# Nanobody substitutions against bacterial acyl carrier protein

Target, acyl carrier protein: MAEVFDRVRKVICEQLSVTEGEVSEDKRFQEDLNADSLDVVELIMALEEEFGIEIPDDDVANMKTVGDVSGYVASKV

Starting nanobody, numbered sequentially along its chain: QLQLVESGGGLVQAGGSMRLSCAASRNVYRYLTGWHRQAPGKQRELVAKILRPAIEYADSVKGRFTISRDNTKNTVYLQMNSLKVEDTAVYYCAAKEYLSEDPYWGQGTQVTVSS

All structures and outcomes here are computed from predictions of the binding interface, not measured.

## The hydrophobic patch around target V41

Binder L51 rests against target L38, V41 and M45, while binder I55 grazes target S37. What happens with L51I and I55P together?

The variant ranks far lower than the reference, meaning the best design so far, which remains the starting nanobody. No reliable bound structure emerges. Isoleucine may fit poorly or proline may distort CDR2, but this step cannot separate the two.

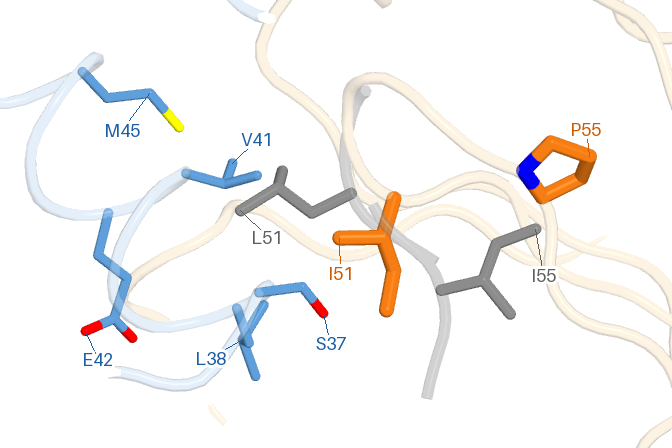
L51I and I55P near target S37, L38, V41 and M45, with old side chains gray, new ones orange and target residues blue. Here and below, any dashes link polar atoms that lie close in one sampled model; the description keeps to bonds found in a majority of the models.

How does L51V fare alone, replacing the leucine that meets target L38, V41 and M45?

Computed binding goes down sharply, and the nanobody cannot be placed with confidence. Valine is hydrophobic too, but it is shorter and branches nearer the backbone, so the patch probably needs leucine's reach and shape.

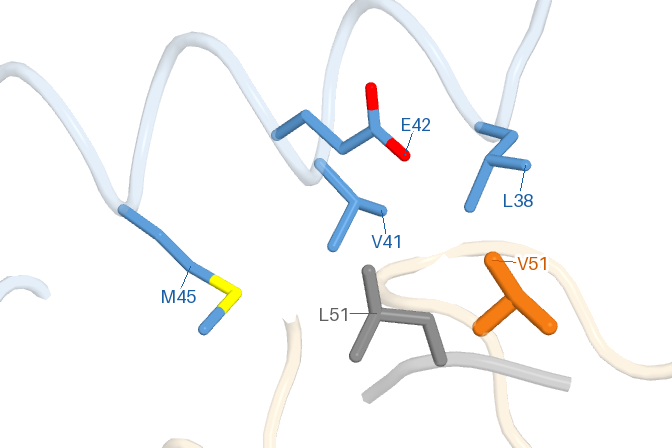
L51V beside target L38, V41, E42 and M45.

Binder Y98 lies against target M45 and A46 and hydrogen-bonds to the A46 backbone. What if Y98I accompanies L51I at the hydrophobic patch?

By the model, this variant is far less likely to bind, and its position is uncertain. The earlier steps cast suspicion on position 51, although Y98I could contribute.

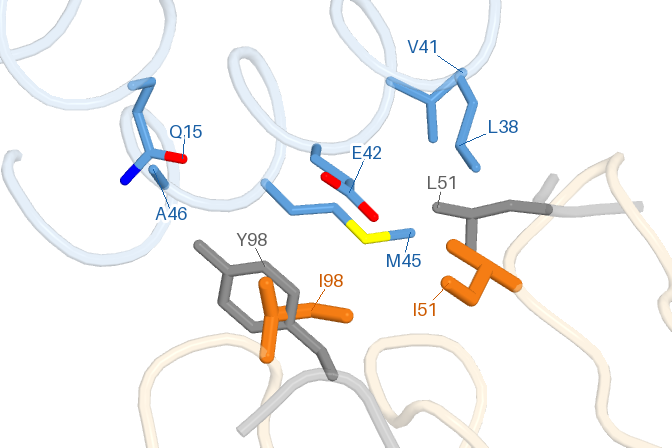
Y98I and L51I with target L38, V41, M45 and A46.

## The acidic side at target E48 and D57

Binder R30 leans on target M45 and forms a salt bridge with target E48. What does R30M do?

It ranks far lower, with no dependable model of the complex. Methionine offers a long, flexible chain without a charge, which suggests that the salt bridge is an important part of arginine's contribution.

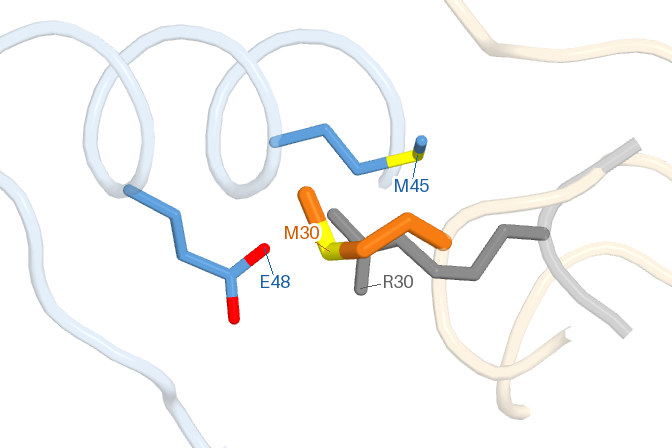
R30M next to target M45 and E48.

Binder E56 touches target D36 and L38 and hydrogen-bonds to target S37. How does E56D fare together with R30G, which replaces the partner of target E48?

Computed binding drops steeply, and no clear arrangement is predicted. Losing the arginine could be explanation enough, given R30M, so the effect of the shorter acid cannot be read here.

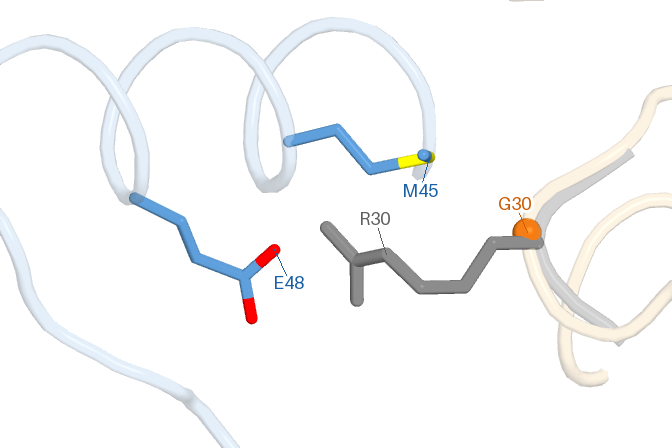
R30G near target M45 and E48, with the variant laid onto the reference's pose.

Binder R52 forms salt bridges with target E48 and D57, hydrogen-bonds to the backbone of target I55, and lies along target V41 and M45. What follows from R52K?

The nanobody becomes far less likely to bind, by the model, and finds no settled position. Lysine keeps the positive charge, so the site seems to need arginine's broad, flat tip, which can donate hydrogen bonds in several directions.

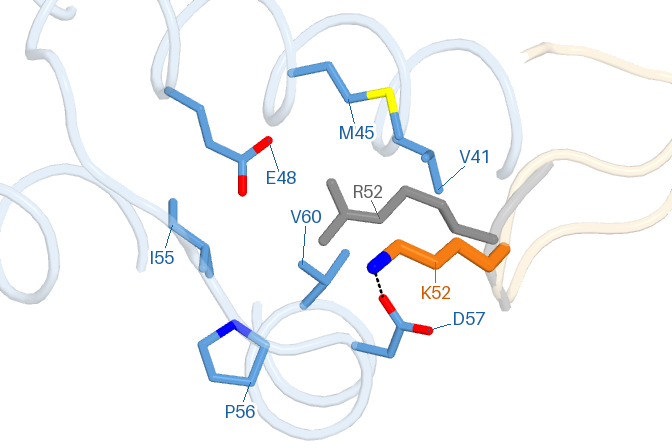
R52K among target V41, M45, E48, I55 and D57.

## Along the target helix from S37 to E48

What is the effect of L51D, which puts an acid where the binder's leucine meets target L38, V41 and M45?

The design ranks far lower and yields no trustworthy complex. Burying a carboxylate against nonpolar side chains probably costs it its water without supplying new partners, and nearby target E42 may repel it.

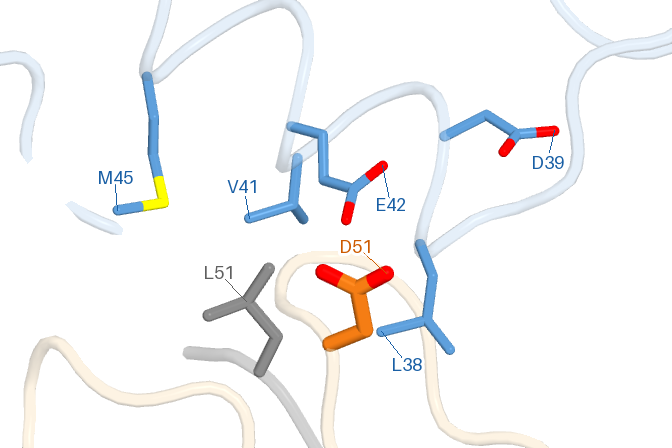
L51D, overlaid on the reference's pose, near target L38, D39, V41, E42 and M45.

Binder A54 nestles against target S37, L38 and V41. Which way does A54R move computed binding?

It goes far down, leaving the new contacts uncertain. An acidic target does not necessarily welcome a positive charge everywhere: this spot is largely nonpolar and probably too tight for arginine.

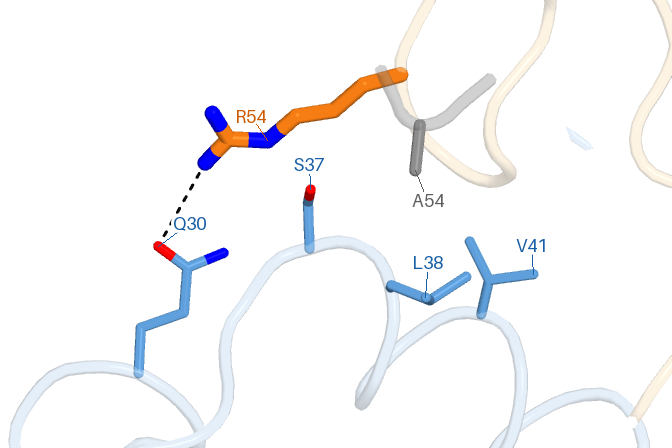
A54R with target Q30, S37, L38 and V41.

What comes of Y98N, which removes the binder's ring from target M45 and A46?

Computed binding is about unchanged, and the starting design stays the reference. Binder N98 makes no lasting contact with the target, while binder L51 gains one with target E42. The tyrosine's packing and its hydrogen bond to the target backbone appear dispensable here, which further implicates L51I in the earlier pairing with Y98I.

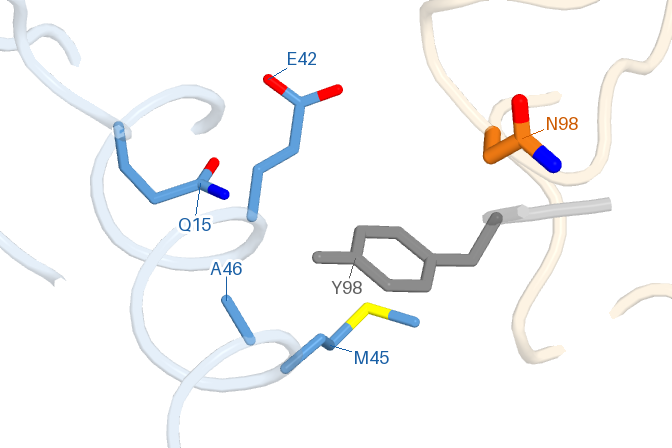
Y98N near target E42, M45 and A46.

Binder R52 links target E48 and D57, and binder E56 bonds to target S37 beside the like-charged target D36. How do R52W and E56I compare with the reference?

They rank far lower, with no convincing placement. Tryptophan cannot form the salt bridges, and isoleucine gives up a hydrogen-bonding side chain even as it removes a possible repulsion. Either loss could matter.

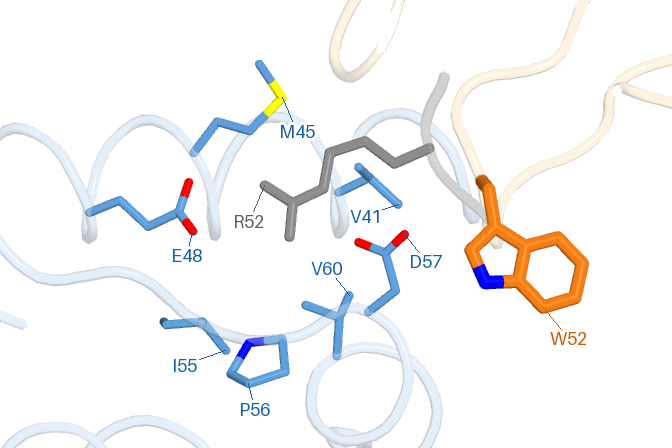
R52W amid target V41, M45, E48 and D57.

## CDR3 and the edge of CDR2

Neither K96 nor L99 in the binder's CDR3 touches the target consistently. What do K96R and L99N bring?

Computed binding goes up, and both substitutions enter the reference. Binder R96 forms a salt bridge with target E42, while N99 only brushes target E49. Elsewhere, binder L32 meets target L38, binder L51 meets target E42, and binder E56 bonds to the backbone of target S37. Binder P53 loses target V41, and binder Y98 loses its hydrogen bond to target A46. Arginine's longer reach to E42 is a plausible cause, though neither substitution is tested alone.

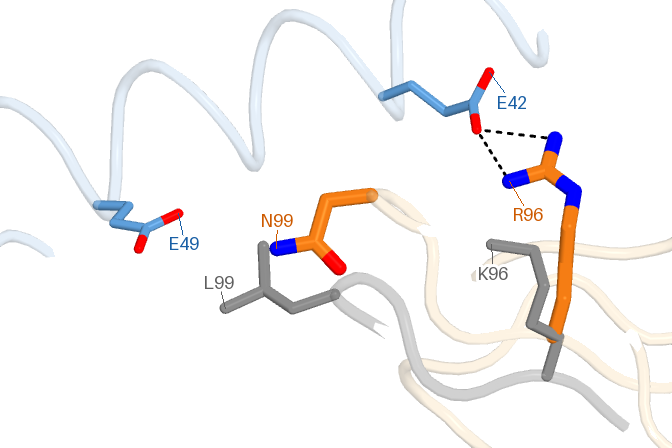
K96R and L99N with target E42 and E49.

Binder P53 now rests on target D57, and binder E101 has no stable partner on the target. Where do P53G and E101P leave the design?

It ranks higher and becomes the reference. Binder G53 hardly reaches target D57 and P101 makes no steady contact, so the contacts do not explain the gain. Glycine might relax the turn beside binder R52, or E101P might stiffen CDR3 while removing a negative charge.

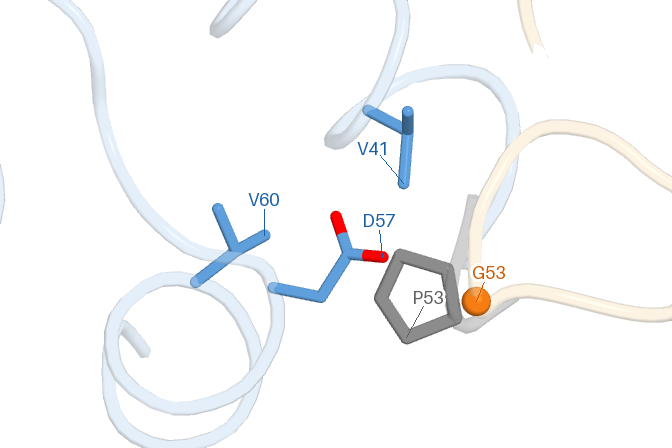
P53G near target V41, D57 and V60.

## CDR2 between target S37 and D57

Binder R52 still pairs with target E48 and D57, and binder Y98 still covers target M45 and A46. What happens with R52N and Y98L?

By the model, the variant is far less likely to bind, and its bound position is unresolved. Asparagine is short and neutral, and position 98 has tolerated a substitution before, so the missing arginine is the likelier cause.

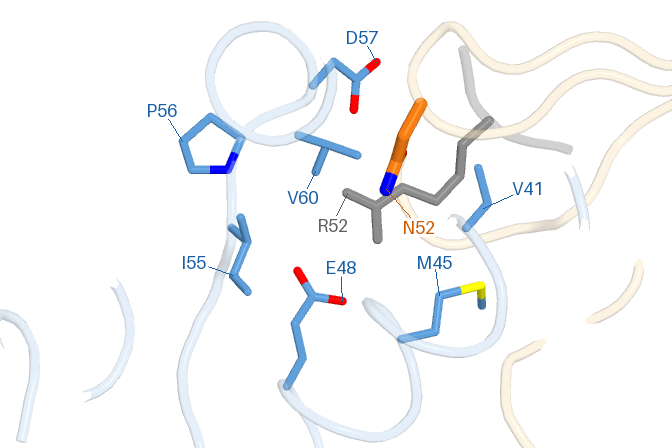
R52N with target M45, E48, I55 and D57.

And R52Q at that same site, combined with I55Y, where the binder's isoleucine skims target S37 and L38?

Computed binding falls a long way. Binder Q52 keeps only the contact with target V41, losing the salt bridges and the backbone hydrogen bond. Binder Y55 remains at the fringe, and binder E56 loses its bond to the backbone of target S37. A neutral amide apparently cannot stand in for arginine, although the tyrosine may share the blame.

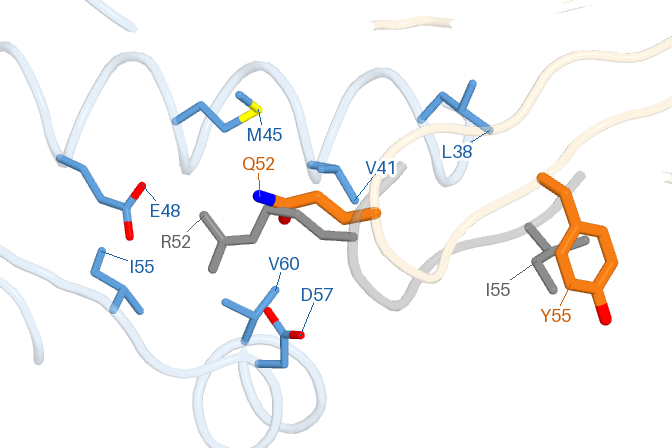
Binder R52Q and I55Y near target L38, V41, E48 and D57.

## CDR1 and the polar rim

Binder Y29 hydrogen-bonds to target D57, and binder L51 now spans target L38, V41, E42 and M45. How do Y29K and L51I fare?

The pair ranks far lower. Despite its complementary charge, binder K29 finds no steady partner, and I51 holds only target V41 and M45. Binder L32 also loses target L38, while binder E56 loses target D36 and the S37 backbone. Isoleucine's different branching may loosen the area around target L38, with the lost tyrosine bond a possible added cost.

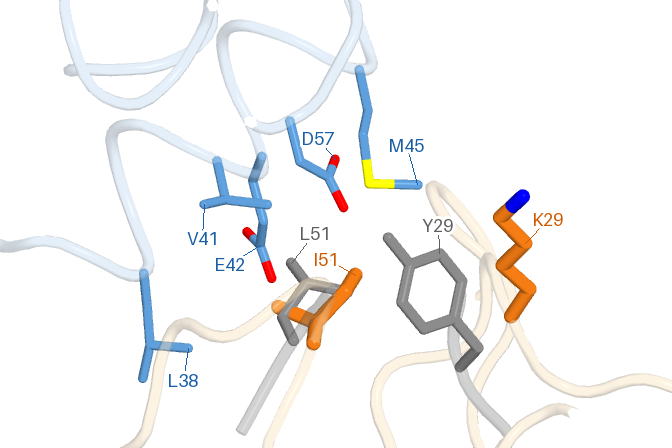
L51I and Y29K with target L38, V41, E42, M45 and D57.

Binder L32 sits against target L38 and E42. What is the result of L32V?

The design is more likely to bind, by the model, and L32V joins the reference. Binder V32 keeps the contact with target E42 and gives up the one with L38, so contacts alone do not account for the improvement. A smaller side chain may let its neighbors settle more comfortably against the helix.

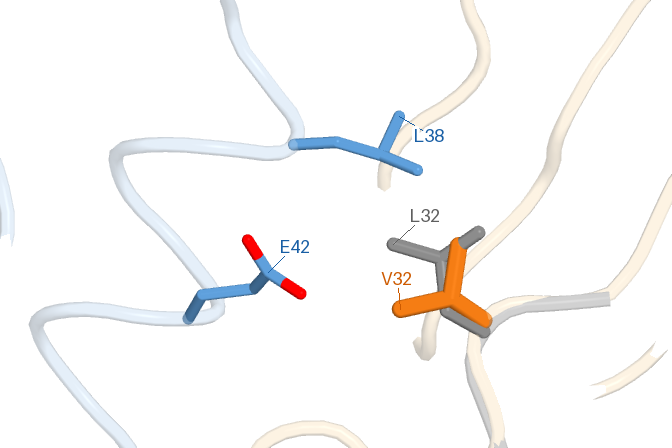
L32V beside target L38 and E42.

Binder G53 lightly touches target D57, while binder E56 lies against target D36 and L38 and bonds to the side chain and backbone of target S37. What do G53L and E56D do?

Computed binding goes down, and neither is kept. Binder L53 gains packing against target D57, but D56 loses the glutamate's packing and hydrogen bonds while staying near the negative charge of target D36. The shorter acid seems to retain the repulsion without the compensation, though losing glycine may also matter.

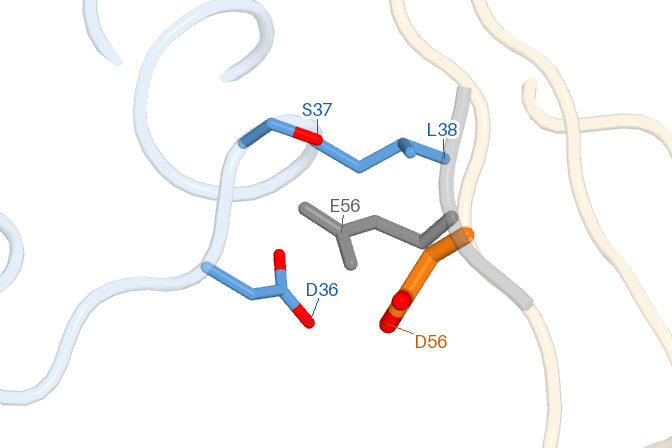
E56D near target D36, S37 and L38.

Binder Y29 hydrogen-bonds to target D57, and binder R96 pairs with target E42. How does the design respond to Y29L and R96L?

It ranks far lower, so the reference stands. Neither leucine stays in contact with the target. These acids probably call for polar partners with enough reach, but the cost cannot be divided between the two substitutions.

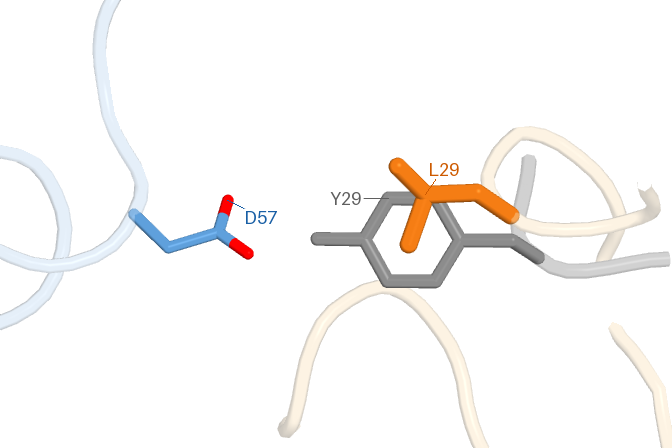
Y29L next to target D57.

## The whole interface

The best design carries L32V, P53G, K96R, L99N and E101P. It ranks far higher than the start, and its interface is predicted with confidence.

Its sequence: QLQLVESGGGLVQAGGSMRLSCAASRNVYRYVTGWHRQAPGKQRELVAKILRGAIEYADSVKGRFTISRDNTKNTVYLQMNSLKVEDTAVYYCAAREYNSPDPYWGQGTQVTVSS

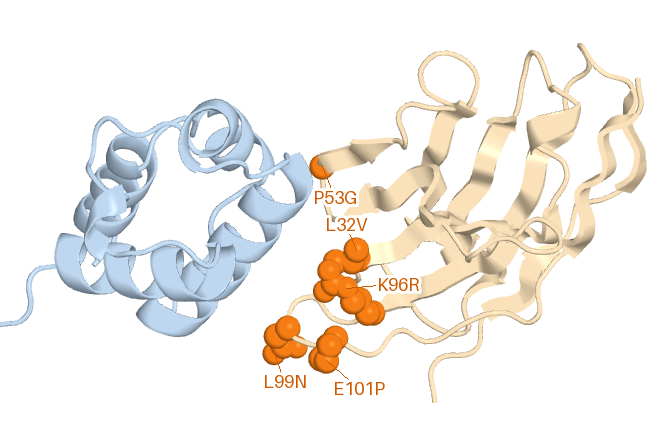
The final complex, with the target pale blue, the binder pale orange and side chains that differ from the start as orange spheres.

The predictions favor a closely fitted hydrophobic center. Binder position 51 needs leucine against target L38, V41 and M45, since every variant with isoleucine, valine or aspartate there ranks far lower. Nearby, smaller side chains are preferred: alanine over arginine at binder position 54, and valine over leucine at 32.

Around that center, they favor arginines that reach the target's acids: binder R30 to target E48, binder R52 to target E48 and D57, and probably binder R96 to target E42. Binder Y29 and E56 add hydrogen bonds to target D57 and S37 respectively, although the evidence for them, as for R96, G53, N99 and P101, comes only from paired substitutions. Binder Y98 appears more forgiving, at least toward asparagine.

For predicted binding, the things to avoid are charge or bulk in the hydrophobic center, neutral replacements for the salt-bridging arginines, and the assumption that similar residues are interchangeable. Even L51V or R52K alone sends computed binding far down.